# Nanobody variants against a DUF4926 protein

The target is a DUF4926 domain-containing protein from Pseudomonadota.

Target sequence: MVPGDQVVFARLDVAEALGIWRHATGEVIGIHEAADGLLALDVQFDGHELLRGYVSALFQRVAL

Starting nanobody, numbered sequentially rather than by an antibody scheme: QLQLQESGPGLVKPSETLSLTCTVSGGSVSSNVYFWSWIRQPPGKGLEWIGHIHKYVTTNYNPSLKNRVTISVDTSKNQFSLKLSSVTAADTAVYYCARTLGFEHVILSRGQGTLVTVSS

This is the structural model for those sequences.
Amino acid sequence: MVPGDQVVFARLDVAEALGIWRHATGEVIGIHEAADGLLALDVQFDGHELLRGYVSALFQRVAL
Amino acid sequence: QLQLQESGPGLVKPSETLSLTCTVSGGSVSSNVYFWSWIRQPPGKGLEWIGHIHKYVTTNYNPSLKNRVTISVDTSKNQFSLKLSSVTAADTAVYYCARTLGFEHVILSRGQGTLVTVSS
């Protein structure tokens, strides 16, 4: 996963708690160090404040 | 249903270490997705985030407190803990443990809180 990737929430309960539409796509803006294939991501969803430092397991990359 | 319960002494003497434990039920402290945070509310003031821990992502502390704070996890007991050293009266507050998201500590769930008073 790299900056510019498009993602959706894998955890729809989390999307709902944040007020983000369950099918919305977000753009990965930044990536923070983690271990064992996990990252903390900065993700921009339209109409929402930037999500800073969210664990990558919350999201699924959208295939083109 | 996730529940968080704070436990520890309600009275701590100045210069000593405040030590609290959060017991989590209905979920796992080893979660890949959630941060486990300590937060406090001094009397008459707003919430102040102390720090969080995650098994894989970097532990972060409030910069104003970081020299005095240690947060740790005990996966075998499904608990995480706070130690705040060298306390003063300014550390008197209601302390909460919480399940949070992101570096901005969005609160998903928190405990009922425990009052800790720092007094001689």

All structures and outcomes here are computed predictions, not experimental measurements.

1. The binder's Y34, in CDR1, hydrogen-bonds to target R11. Does Y34R give the target a stronger predicted partner than the starting design? No, a far weaker one, with no reliable binding pose. A positive charge beside R11 probably repels it.

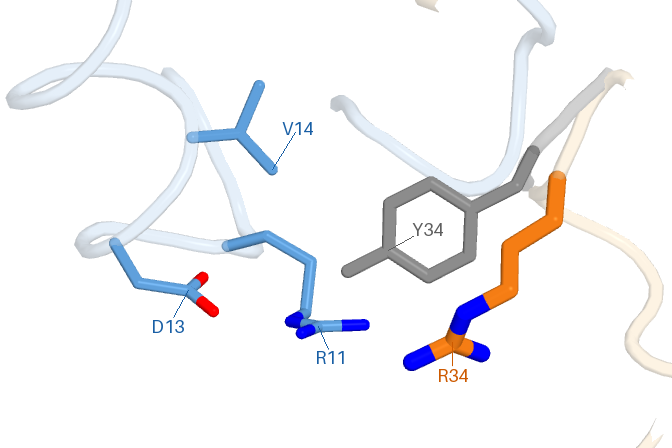
Y34R overlaid on the earlier pose, with the old side chain gray, the new one orange, and target R11, D13 and V14 blue. The close-ups each come from a single predicted structure, whose polar contacts are dashed; a bond that most other predictions lack is treated as absent in the text.

2. In CDR3, G102 grazes target R52, G53 and Y54. Would one expect G102E to bind less well than the best design so far? Yes, far weaker binding is predicted, and no convincing complex emerges. There may be no room for a side chain against this target strand.

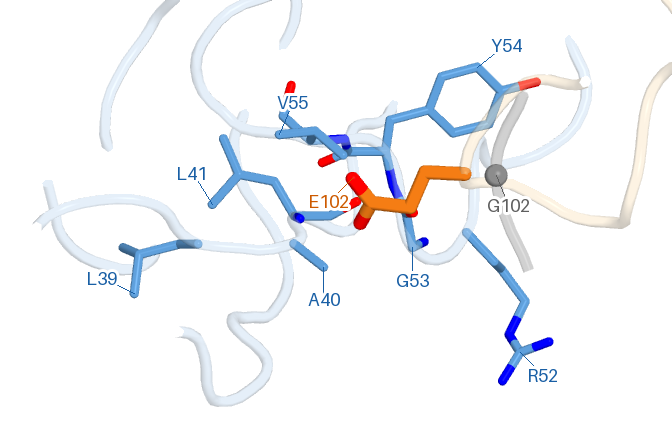
G102E overlaid on the earlier pose, near target A40, R52, G53 and Y54.

3. The binder's L101 rests against target V14, L18 and Y54. Weaker or stronger: the binder with L101Y? Much weaker in the prediction, and its placement is uncertain. This greasy patch likely suits leucine better than a bulky ring with a polar tip.

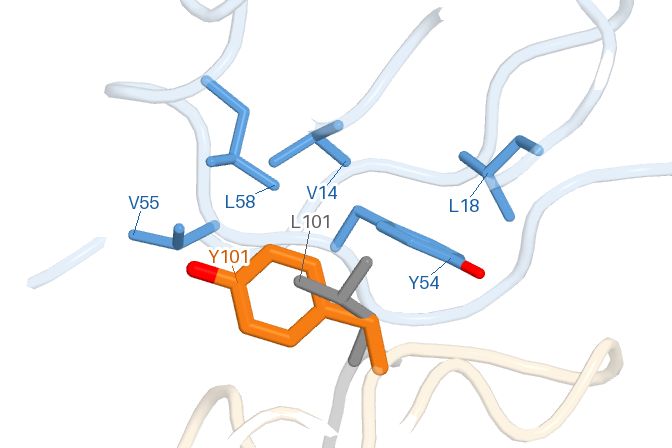
L101Y with target V14, L18, Y54 and L58.

4. L101W offers tryptophan to the same target patch. Does it improve predicted binding, or is it a liability? It's a serious liability, leaving no dependable pose. Tryptophan is hydrophobic but probably too large.

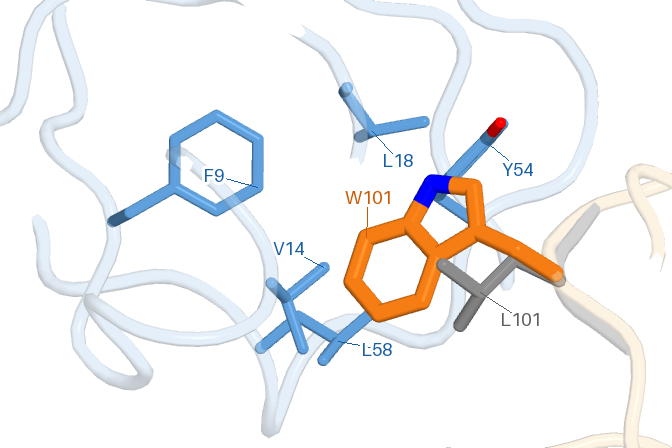
L101W overlaid on the earlier pose, near target F9, V14, L18 and Y54.

5. G102F puts a ring where glycine skims the target's R52–Y54 strand. Does it make a stronger predicted partner? No, a much weaker one that lacks a clear docking position. Phenylalanine is uncharged, so crowding seems a likelier problem here than charge.

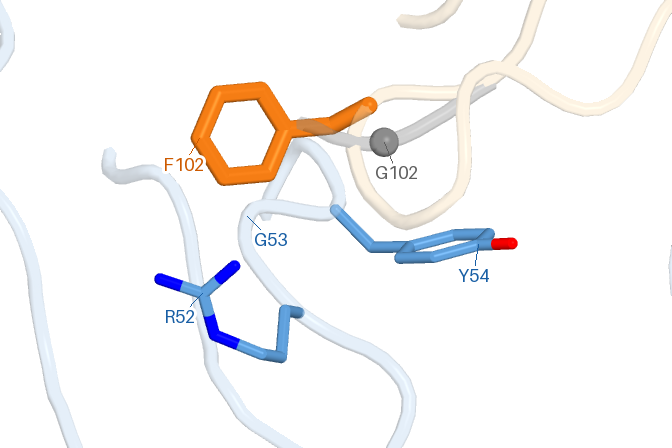
G102F overlaid on the earlier pose, beside target R52, G53 and Y54.

6. The binder's F103 lies against target H32, A40, R52 and G53, and its backbone hydrogen-bonds to that of R52. Should we expect F103V to bind less well? Yes, predicted binding falls sharply, and the pose becomes doubtful. Valine is probably too short to cover this strand surface, which may also unsettle the backbone pairing.

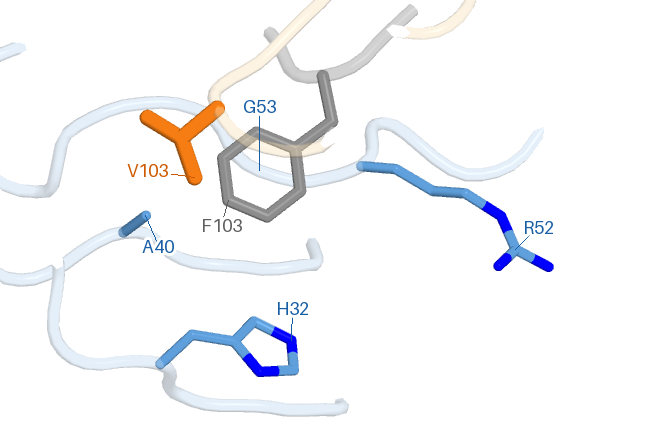
F103V with target H32, A40, R52 and G53.

7. L101F replaces the leucine on target V14, L18 and Y54 with a plain aromatic ring. Is modelled binding weaker or stronger? Far weaker, with no trustworthy fit. Phenylalanine lacks tyrosine's hydroxyl, which points to the ring's size or shape as the trouble.

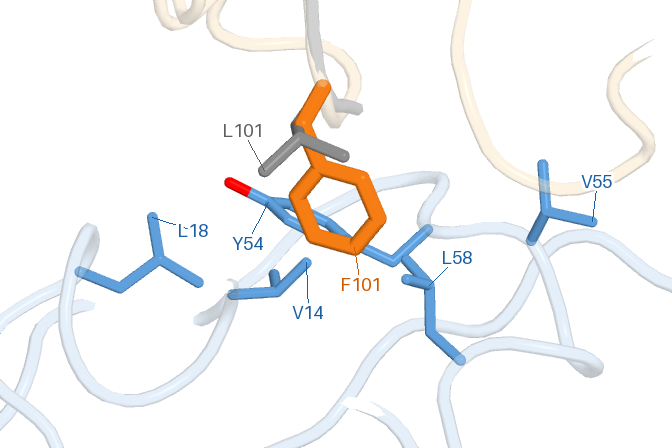
L101F overlaid on the earlier pose, near target V14, L18 and Y54.

8. Y34I removes the tyrosine that hydrogen-bonds to target R11. Is it a predicted improvement or a liability? Neither; it's about neutral, and the starting design stays. The isoleucine makes no steady target contact. Elsewhere, binder E104 gains a salt bridge to target R52, and binder L101 loses its packing against target V14. The hydrogen bond to R11 appears dispensable.

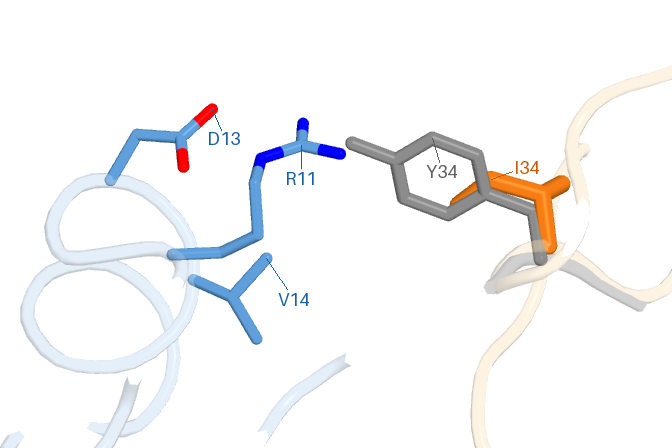
Y34I with target R11, D13 and V14.

9. G102A adds a methyl group where glycine brushes target R52, G53 and Y54. Does the target get a stronger partner? No, a far weaker one is predicted, with no settled pose. Perhaps even a methyl is too much, or the loop needs a backbone shape that only glycine adopts easily.

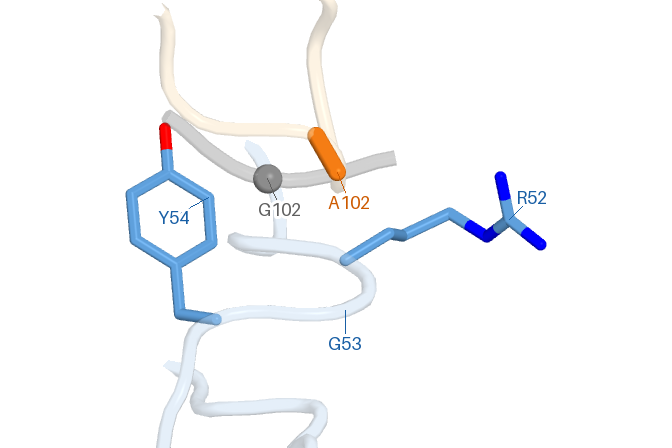
G102A overlaid on the earlier pose, beside target R52, G53 and Y54.

10. The binder's E104 leans on target R52 but also sits near the like-charged target E49. Is the E104I variant expected to bind less well? Yes, much weaker binding is predicted, and the complex cannot be placed reliably. Glutamate's attraction to R52 may outweigh any repulsion from E49.

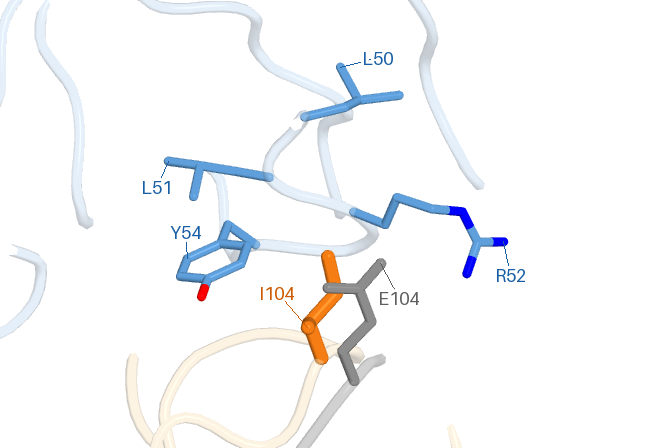
E104I overlaid on the earlier pose, near target L50, L51, R52 and Y54.

11. L101R brings arginine to where leucine meets target V14, L18 and Y54. Weaker or stronger? Far weaker by prediction, with no credible binding arrangement. Burying a long, charged side chain in this hydrophobic patch is probably costly.

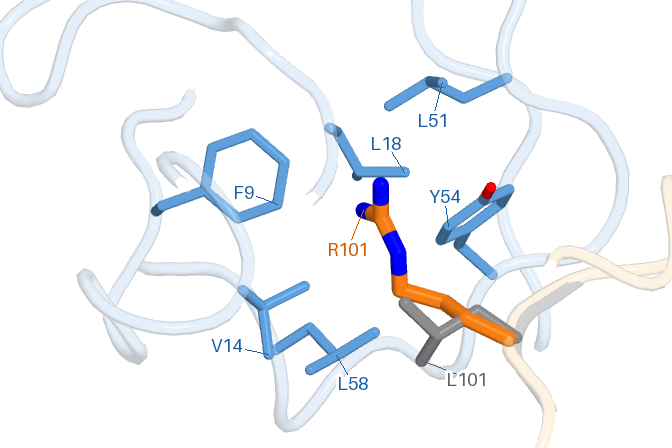
L101R overlaid on the earlier pose, near target V14, L18, L51 and Y54.

12. G102R swaps in arginine for the glycine lightly touching the target's R52–Y54 strand. Does it help computed binding or hurt it? It hurts badly, leaving the pose unresolved. Tight space or backbone strain could again be responsible.

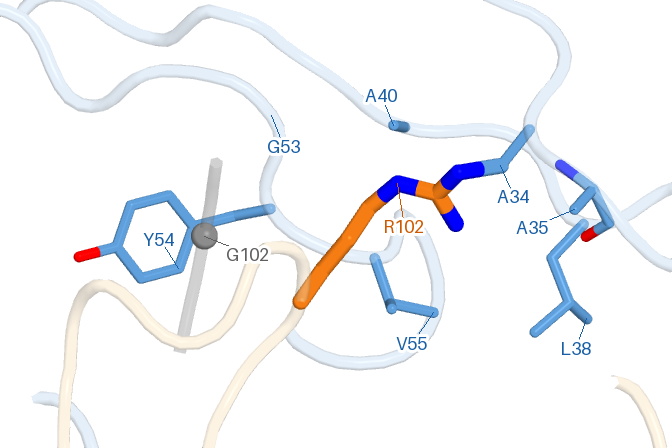
G102R with target L38, A40, G53 and Y54.

13. G102Q sets a neutral, polar side chain beside that same strand. Does it give a stronger predicted partner than the best design so far? No, a much weaker one, without a reliable pose. With acidic, basic, polar, aromatic and small replacements all faring alike, the position seems to need glycine itself.

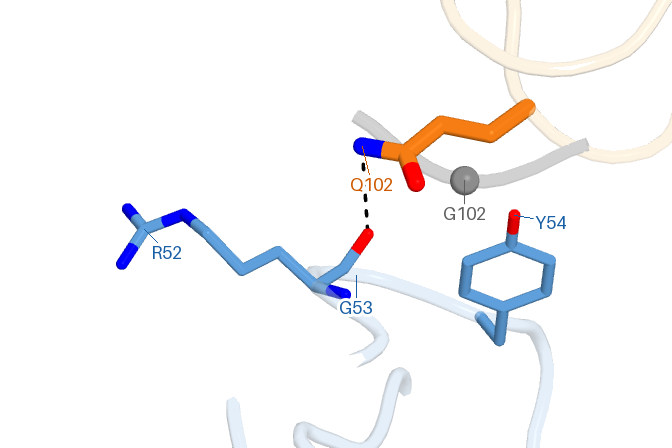
G102Q with target R52, G53 and Y54.

14. In CDR1, N32 sits against target L38. Would one expect N32I to bind less well? No, far better binding is predicted, and this becomes the best design so far. The isoleucine only brushes target L38, V55 and A57. Binder Y56 gains packing on target A35 and binder E104 forms a salt bridge with target R52, while binder F35 and L101 lose their packing on target V55 and V14, respectively. A nonpolar side chain plausibly suits these nonpolar neighbours, but such light contacts don't explain the size of the gain.

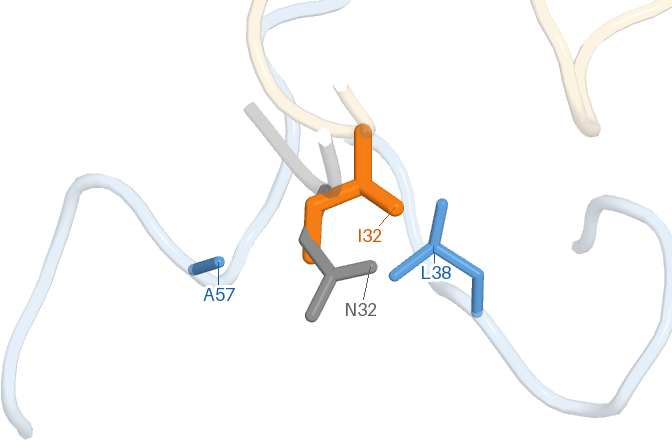
N32I with target L38 and A57.

15. With N32I in place, CDR2's H54 makes only glancing contact with target L38 and V55. Weaker or stronger: the binder with H54L? Stronger in the prediction, so the mutation is kept. Leucine nestles against target A34, L38 and V55, likely matching this hydrophobic surface better than the more polar histidine. Binder I32 now packs against target L38, binder V33 against target A57, and binder K55 hydrogen-bonds to the backbone of target D36. In exchange, binder Y56 gives up its packing on target A35 and D36 and its backbone hydrogen bond with A35.

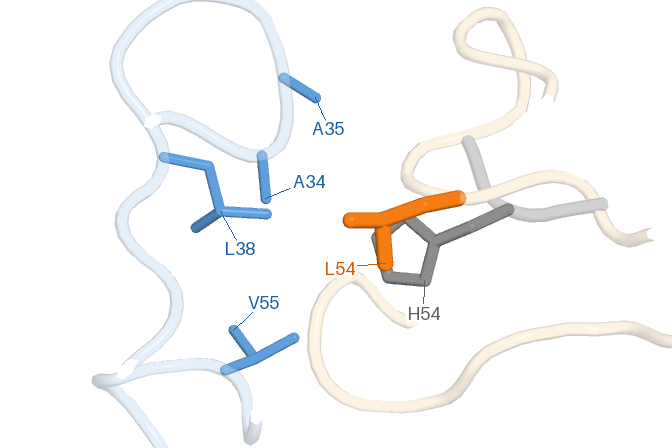
H54L with target A34, A35, L38 and V55.

16. The binder's T58, also in CDR2, rests on target A35. Does T58I improve predicted binding, or is it a liability? It's a liability, and this step is not carried forward. The isoleucine merely grazes target L38. Binder I32 and L54 lose their packing on target L38 and A34, respectively, and binder K55 loses its hydrogen bond to target D36. The larger side chain may nudge CDR2 out of position.

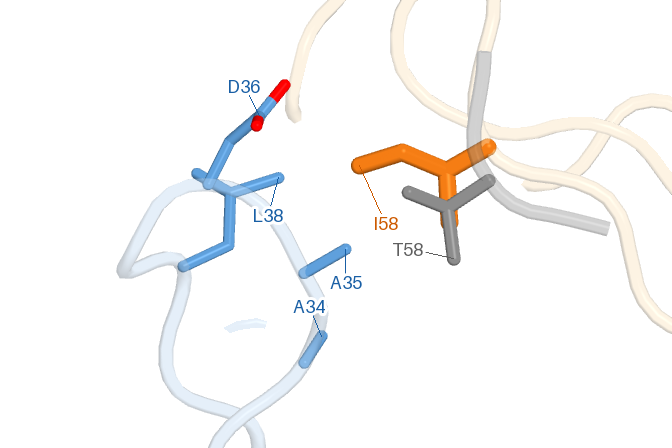
T58I with target A34, A35, D36 and L38.

17. In the design carrying N32I and H54L, binder V33 contacts target A57 and L58. Does V33L give the target a stronger partner? Yes, a stronger one is predicted, and the mutation is kept. Leucine holds both contacts and also reaches target R11, although binder Y34 loses its hydrogen bond to that residue. The longer side chain probably fills the space more completely.

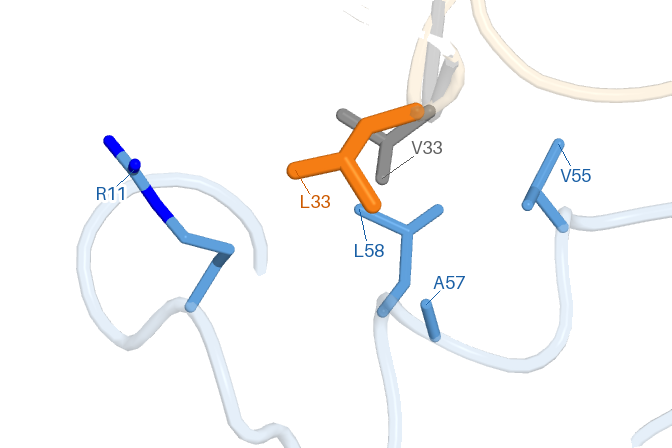
V33L with target R11, V55, A57 and L58.

The best design overall combines N32I, V33L and H54L. It is predicted to bind far better than the start, and its interface is modelled with confidence.

Final sequence: QLQLQESGPGLVKPSETLSLTCTVSGGSVSSILYFWSWIRQPPGKGLEWIGHILKYVTTNYNPSLKNRVTISVDTSKNQFSLKLSSVTAADTAVYYCARTLGFEHVILSRGQGTLVTVSS

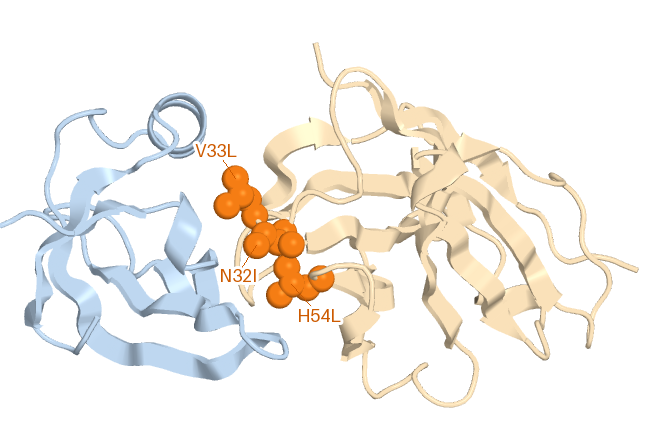
The final complex, with the target pale blue, the binder pale orange and the side chains that differ from the start as orange spheres.

What does this target want from a binder? In CDR3, the predictions favor a precise fit: leucine at 101 on target V14, L18 and Y54, glycine at 102, phenylalanine at 103 across target H32, A40, R52 and G53, and glutamate at 104 paired with target R52.

In CDR1 and CDR2, they favor medium-sized aliphatic side chains: isoleucine at 32 on target L38, leucine at 33 on target R11, A57 and L58, and leucine at 54 on target A34 and L38. Binder K55 and T58 support these by resting on target A35, with K55 also hydrogen-bonding to the backbone of target D36.

The predictions argue against aromatic rings or arginine at binder position 101, replacing glycine at 102, shrinking 103 to valine, and isoleucine at 58 or 104. Position 34 can do without its hydrogen bond, but arginine there, next to target R11, is best avoided.